Mutations in a minibinder designed against an actinomycete protein

The target was a pyridoxamine 5'-phosphate oxidase N-terminal domain-containing protein from Actinomycetes.

Target sequence: MPDRTDIERVVAATRYLVIASVGDDGRPWATPVFFAPVGEDRLCWVSSPDSRHSRNIAARPEVALTVFDSTVAVGHAEAAYFDARAHPAPEAAIPDALHALNRRLPPDRQLDPDDLAPTGSLVLYLADIAHRYLLVRGGDAQQGNELDLSLEV

Starting binder sequence: SLQDRYTPEERLKLAEERYEELQRELEEAGGDEAKRAALKRKIAKLDYNSLAVKAKAAGDTELANEYFSMARNVP

Binding was never measured, and all structures and effects described here came from computational prediction.

Design 1 carried N49R. Its predicted affinity appeared lower than that of the starting binder, which remained the best design so far. Binder N49, in helix 2, had rested against target G120, but with arginine the complex could not be modelled confidently. Glycine leaves the target backbone exposed to close approach, and a long, charged side chain may have fitted poorly there.

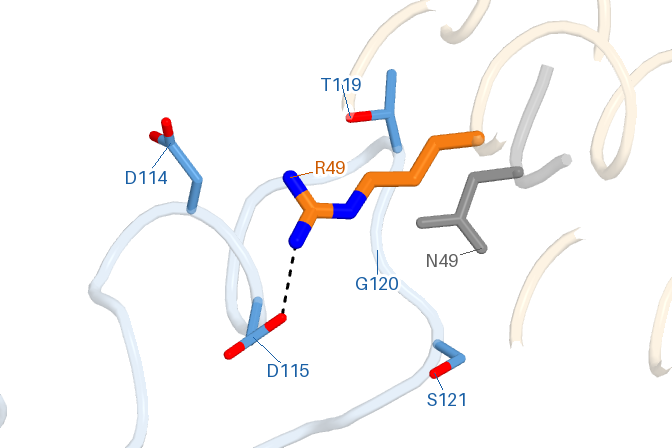
N49R near target D114, D115, T119, G120 and S121, with the old side chain in gray, the new one in orange and target residues in blue. In every panel, a dashed line is a polar contact in that particular model; the discussion ignores those that don't recur across predictions.

With K42N installed, design 2 was predicted to be an inferior binder. Binder K42, in helix 2, had formed a salt bridge with target D112, and the variant had no reliable binding position. Asparagine is shorter than lysine and uncharged, so it probably could not replace that pairing.

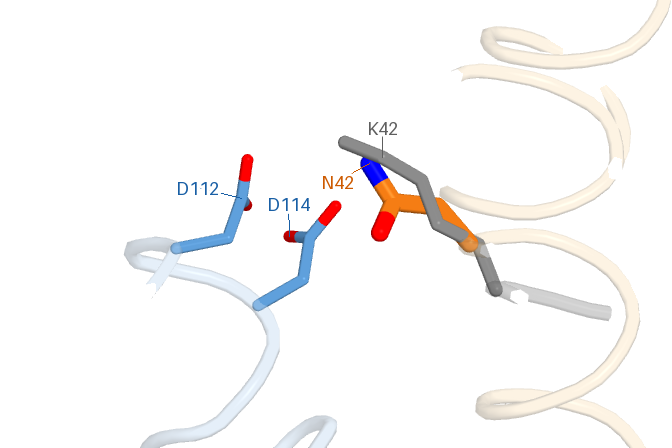
K42N with target D112 and D114.

Design 3 combined A38R and L46V in helix 2, and its predicted affinity trailed that of the best design so far. Binder A38 had made no consistent target contact, whereas L46 had packed against target T119. The variant's placement was uncertain. Valine may have been too short to reach the threonine, but the added arginine could also have been responsible.

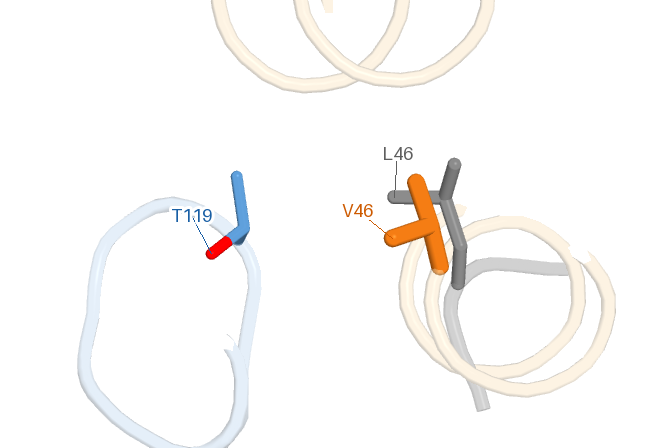
L46V with target T119.

In design 4, R18E and L46F made for a far worse binder in the prediction. Binder R18, in helix 1, had formed a salt bridge with target D114, and L46 had lain against target T119. No dependable arrangement of the complex emerged. Glutamate would be expected to repel the aspartate, and phenylalanine might crowd the threonine, although these effects were not separated.

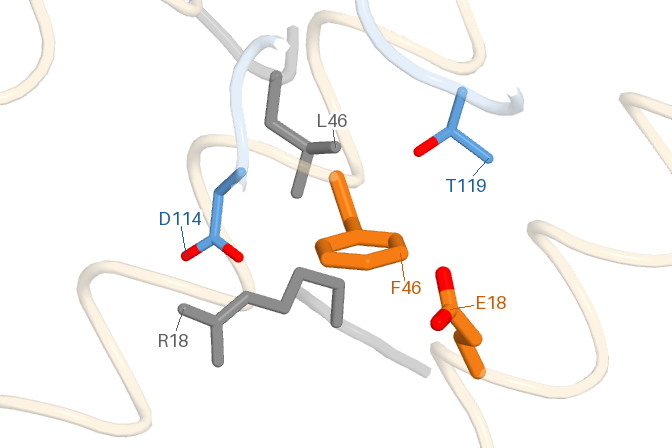
L46F and R18E with target D114 and T119.

Predicted affinity after S1L and R72L, in design 5, stood about level with that of the starting binder, which was retained. At the binder's N terminus, S1 had touched target V123, whereas leucine only grazed target A58. In helix 3, binder R72 had scarcely reached target L122, and leucine packed against it. A small loss and a small hydrophobic gain may have cancelled, or neither may have mattered much.

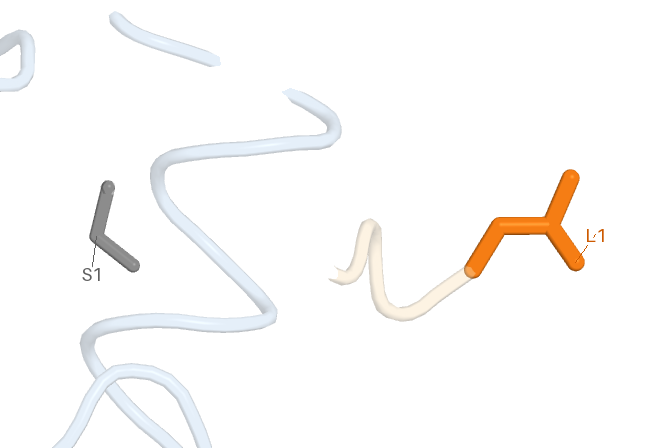
S1L, with the old binder overlaid on the new pose and no target residue close enough to be drawn.

Design 6 carried A15L, and its predicted affinity appeared higher than that of the best design so far. Binder A15, in helix 1, had only brushed target T119. Leucine packed against it, plausibly filling space beside the threonine's methyl group.

Other contacts shifted as well. Binder R11 and R18 gained packing against target P118 and D114, respectively, and binder L2 exchanged target P118 for P88. Binder S1 left target V123, and binder Q3 lost its hydrogen bond to the backbone of target A117. A15L was carried forward.

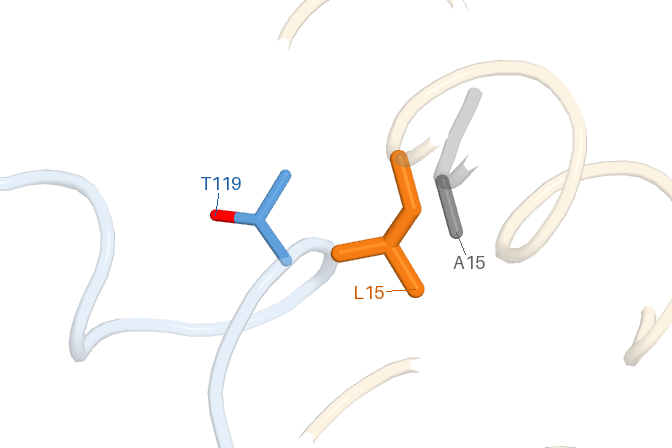
A15L with target T119.

With K45Y installed, design 7 was predicted to be a far inferior binder and was discarded. Binder K45, in helix 2, had formed a salt bridge with target D115. Tyrosine hydrogen-bonded to the same aspartate and packed against target D114, but supplied no positive charge. At this acidic stretch of the target, charge pairing seemed to matter more than added contact.

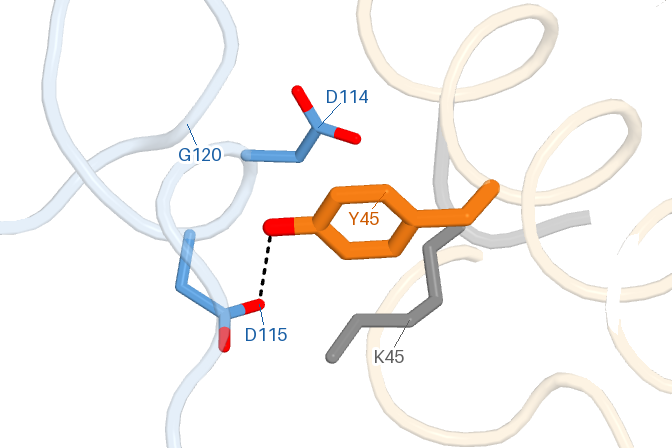
K45Y with target D114, D115 and G120.

The predicted affinity conferred by L2F and Y6W, in design 8, exceeded that of the best design so far. Both positions lay in the binder's N-terminal loop. Phenylalanine kept the contacts of L2 with target P88 and V123 and added target A117. Tryptophan kept the contact of Y6 with target P118 and also reached A117. Broad aromatic rings suit the nonpolar surfaces of proline and alanine and probably covered them more fully. This comparison did not apportion the gain, and both mutations were kept.

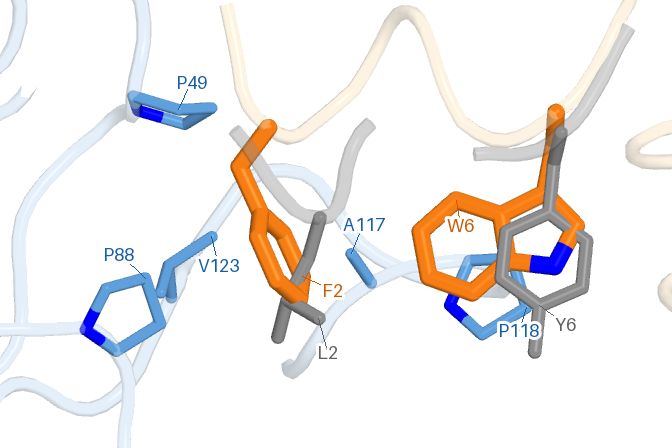
L2F and Y6W with target P49, P88, A117, P118 and V123.

In design 9, N65Q made for an essentially unchanged binder in the prediction and was not adopted. Neither amide at this helix 3 position made a persistent target contact, so the extra methylene group apparently had little to act on.

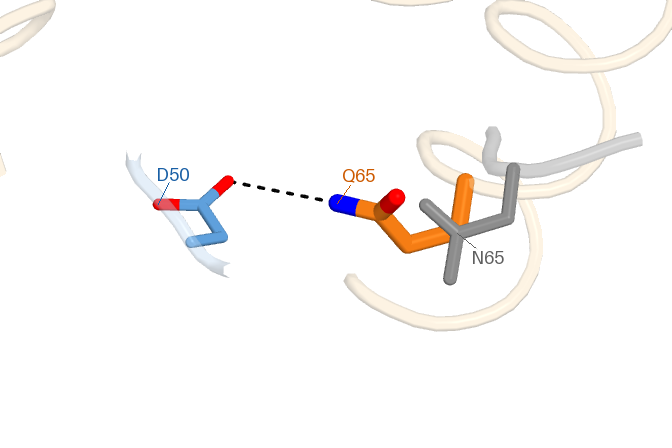
N65Q with target D50.

Predicted affinity after W6F, in design 10, stood below that of the best design so far. Binder W6 had spanned target A117 and P118, whereas phenylalanine reached only P118. Because this mutation was made alone, it supported a contribution from tryptophan itself, probably through a double ring large enough to cover both residues.

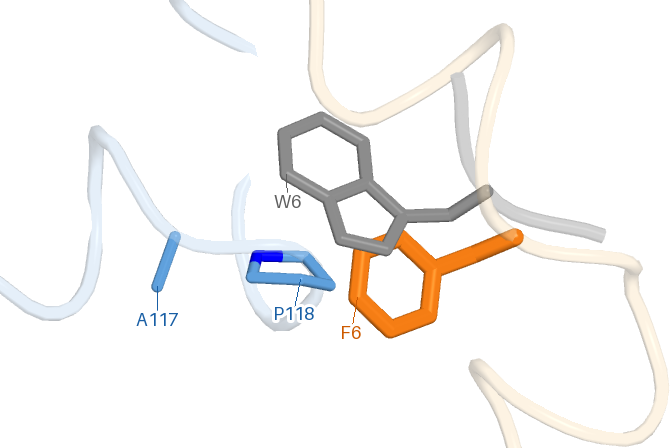
W6F with target A117 and P118.

Design 11 carried F2V and N49T, and its predicted affinity appeared lower than that of design 8, still the best design so far. Valine kept the contacts of binder F2 with target P88 and V123 but lost target A117. Binder N49 had by then formed a hydrogen bond to the backbone of target T119, whereas threonine simply lay against target G120. Elsewhere, binder R18 gained contact with target T119, and binder R72 left target L122. Either shortened side chain could have accounted for the decline.

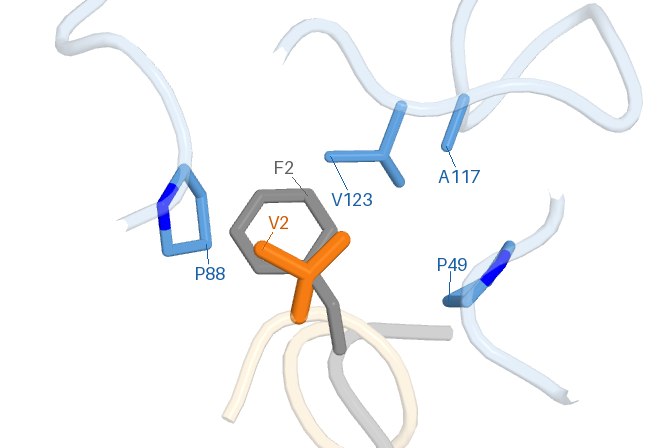
F2V with target P49, P88, A117 and V123.

With Q3M and Y19H installed, design 12 was predicted to be a superior binder. Binder Q3, in the N-terminal loop, had touched target P49 and hydrogen-bonded to the backbone of target G120 and S121. Methionine gave up those bonds and packed against target P49, A117 and S121, suggesting that a flexible nonpolar chain suited this site. Neither tyrosine nor histidine at binder position 19, in helix 1, made steady contact with the target. Q3M was therefore the likelier cause, although it was not tested alone. Both mutations were carried forward.

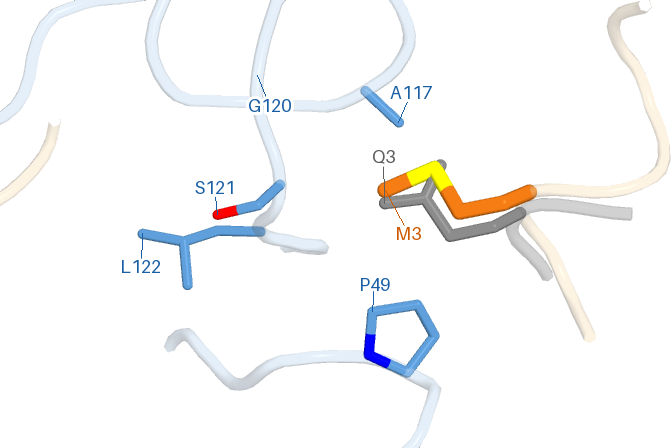
Q3M with target P49, A117, G120, S121 and L122.

The predicted affinity conferred by R5K, in design 13, roughly equalled that of the best design so far, and the mutation was not kept. This exchange in the N-terminal loop preserved the positive charge, and neither side chain engaged the target consistently.

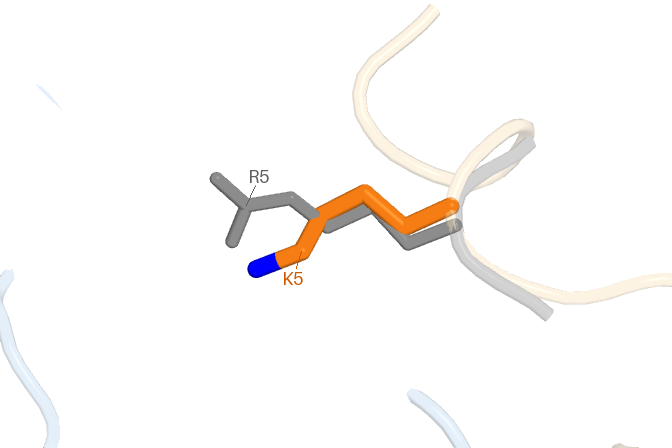
R5K, with no target residue close enough to be drawn.

In design 14, R5K and F68W made for a binder of about the same predicted strength as design 12, which was retained. Binder position 5 again stayed clear of the target. In helix 3, binder F68 had packed against target S121, and tryptophan extended this to target G120, while binder R72 lost its hydrogen bond to S121. The larger ring may merely have traded one interaction for another.

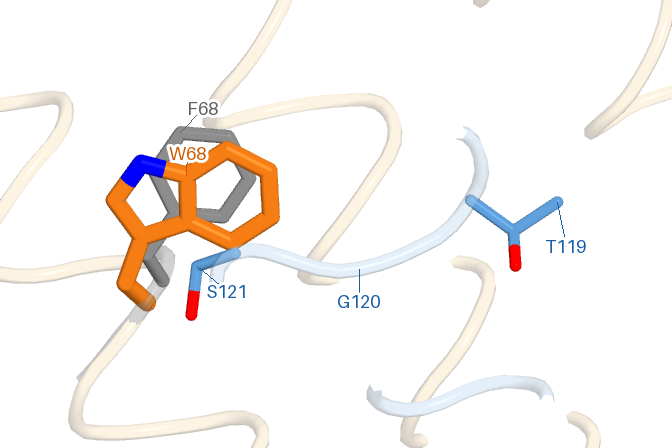
F68W with target T119, G120 and S121.

Predicted affinity after F2L and L15A, in design 15, stood far below that of the best design so far. Both mutations restored starting residues. Binder F2 had by then contacted target P49, P88, A117 and V123, of which leucine kept only P88 and V123. Alanine at binder position 15 again hardly reached target T119, although binder L46 gained contact with it. Binder M3 and W6 both lost target A117, and binder S1 lost a hydrogen bond to target D50. The smaller side chains seemed to loosen packing across the N-terminal loop, though their separate shares were unknown.

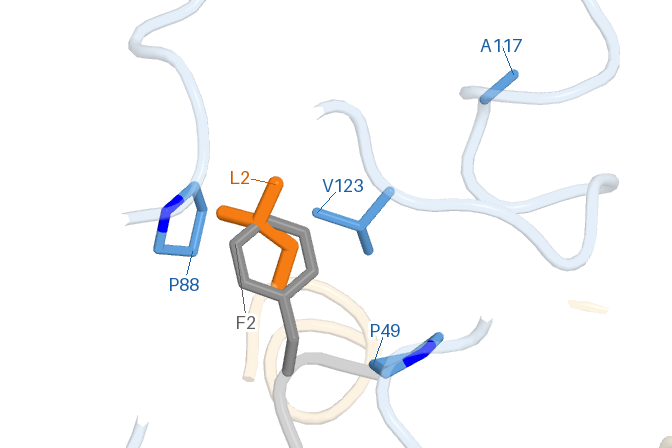
F2L with target P49, P88, A117 and V123.

Design 16 carried W6Y and T7N, and its predicted affinity appeared lower than that of the best design so far. Tyrosine at binder position 6 kept target P118 but lost A117, as phenylalanine had. Binder position 7, also in the loop, had no lasting target contact with either side chain. The result fitted a preference for tryptophan, although an effect of T7N on the loop could not be excluded.

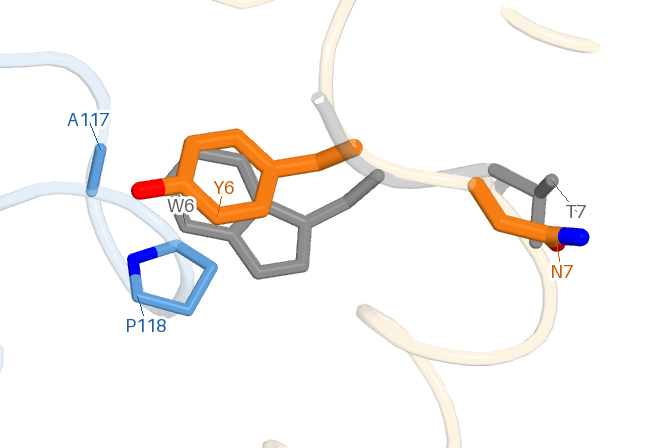
W6Y and T7N with target A117 and P118.

With R18M installed, design 17 was predicted to be a far inferior binder. Binder R18 had both packed against target D114 and formed a salt bridge with it, whereas methionine lay against target T119. Binder L14 also gained T119, binder R41 formed a salt bridge with target D112, and binder K45 packed against D112, while binder F2 lost target A117. These new contacts did not compensate. Together with the earlier design containing R18E, this suggested that position 18 needed a positive charge facing the aspartate.

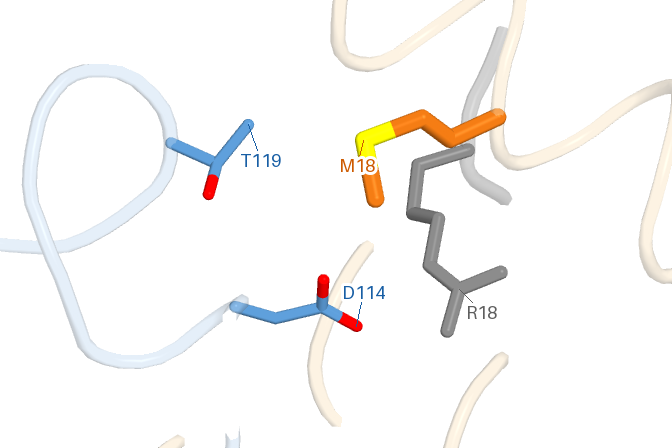
R18M with target D114 and T119.

The predicted affinity conferred by R11E and R72Q, in design 18, trailed far behind that of the best design so far. Binder R11, in helix 1, had packed against target P118 and hydrogen-bonded to the backbone of target P118 and G120. Glutamate, which cannot donate hydrogen bonds to backbone carbonyls, made no stable contact. Glutamine lost the hydrogen bond of binder R72 to target S121 and only skimmed S121 and L122, and binder M3 also left S121. Since designs that replaced R72 or lost its bond had fared about the same before, R11E was the more probable cause, though it was not isolated.

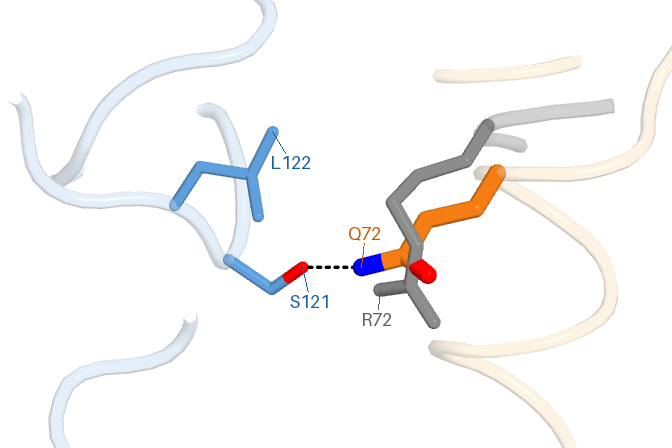
R72Q with target S121 and L122.

In design 19, L14M and F68W made for a binder with little change in predicted affinity, and neither was adopted. At binder position 14, in helix 1, methionine packed against target P118 as leucine had, suggesting that either nonpolar chain sufficed. Tryptophan at binder position 68 again added target G120 to the contact with S121 without evident benefit.

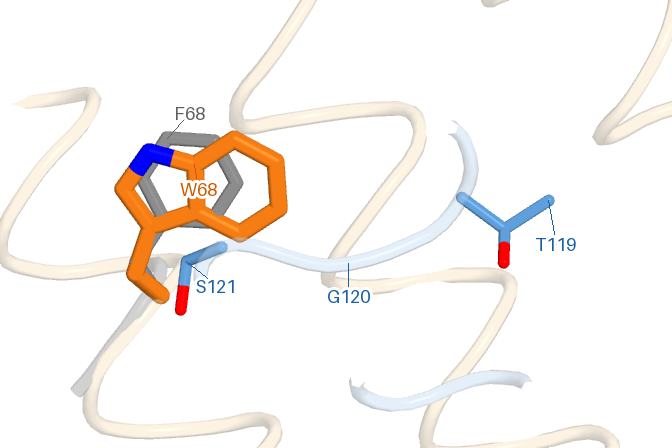
F68W with target T119, G120 and S121.

The best design overall was design 12, which differed from the start by L2F, Q3M, Y6W, A15L and Y19H. It was predicted to bind far better than the starting binder, and its interface was modelled with confidence.

Final binder sequence: SFMDRWTPEERLKLLEERHEELQRELEEAGGDEAKRAALKRKIAKLDYNSLAVKAKAAGDTELANEYFSMARNVP

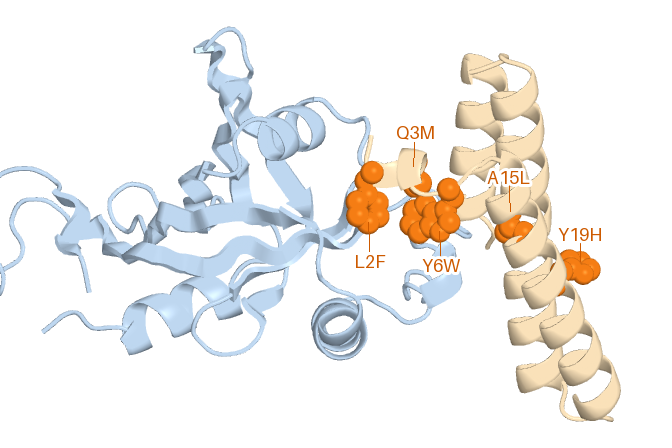
The whole final complex, with the target in pale blue, the binder in pale orange and side chains that differ from the start as orange spheres.

Overall, the predictions favored large nonpolar side chains around the target loop from A117 to S121 and the neighboring P49, P88 and V123. Binder F2, M3 and W6 converged on target A117, binder W6 and L14 covered target P118, and binder L15 packed against target T119. The evidence was most direct for W6 and L15, which were each tested by a single mutation. The backbone of this target loop was matched by hydrogen bonds from binder R11, to P118 and G120, and from binder N49, to T119. The adjacent acidic residues called for positive charges, with binder K42 opposite target D112, R18 opposite D114 and K45 opposite D115.

The predictions argued against neutralizing or reversing those charges, even in exchange for new contacts. They also disfavored smaller side chains at binder positions 2, 6 and 15, arginine at position 49 and, less certainly, glutamate at position 11 or replacement of L46. The substitutions tried at binder positions 1, 5, 14, 65 and 68, along with R72L, appeared to be tolerated but brought no predicted gain.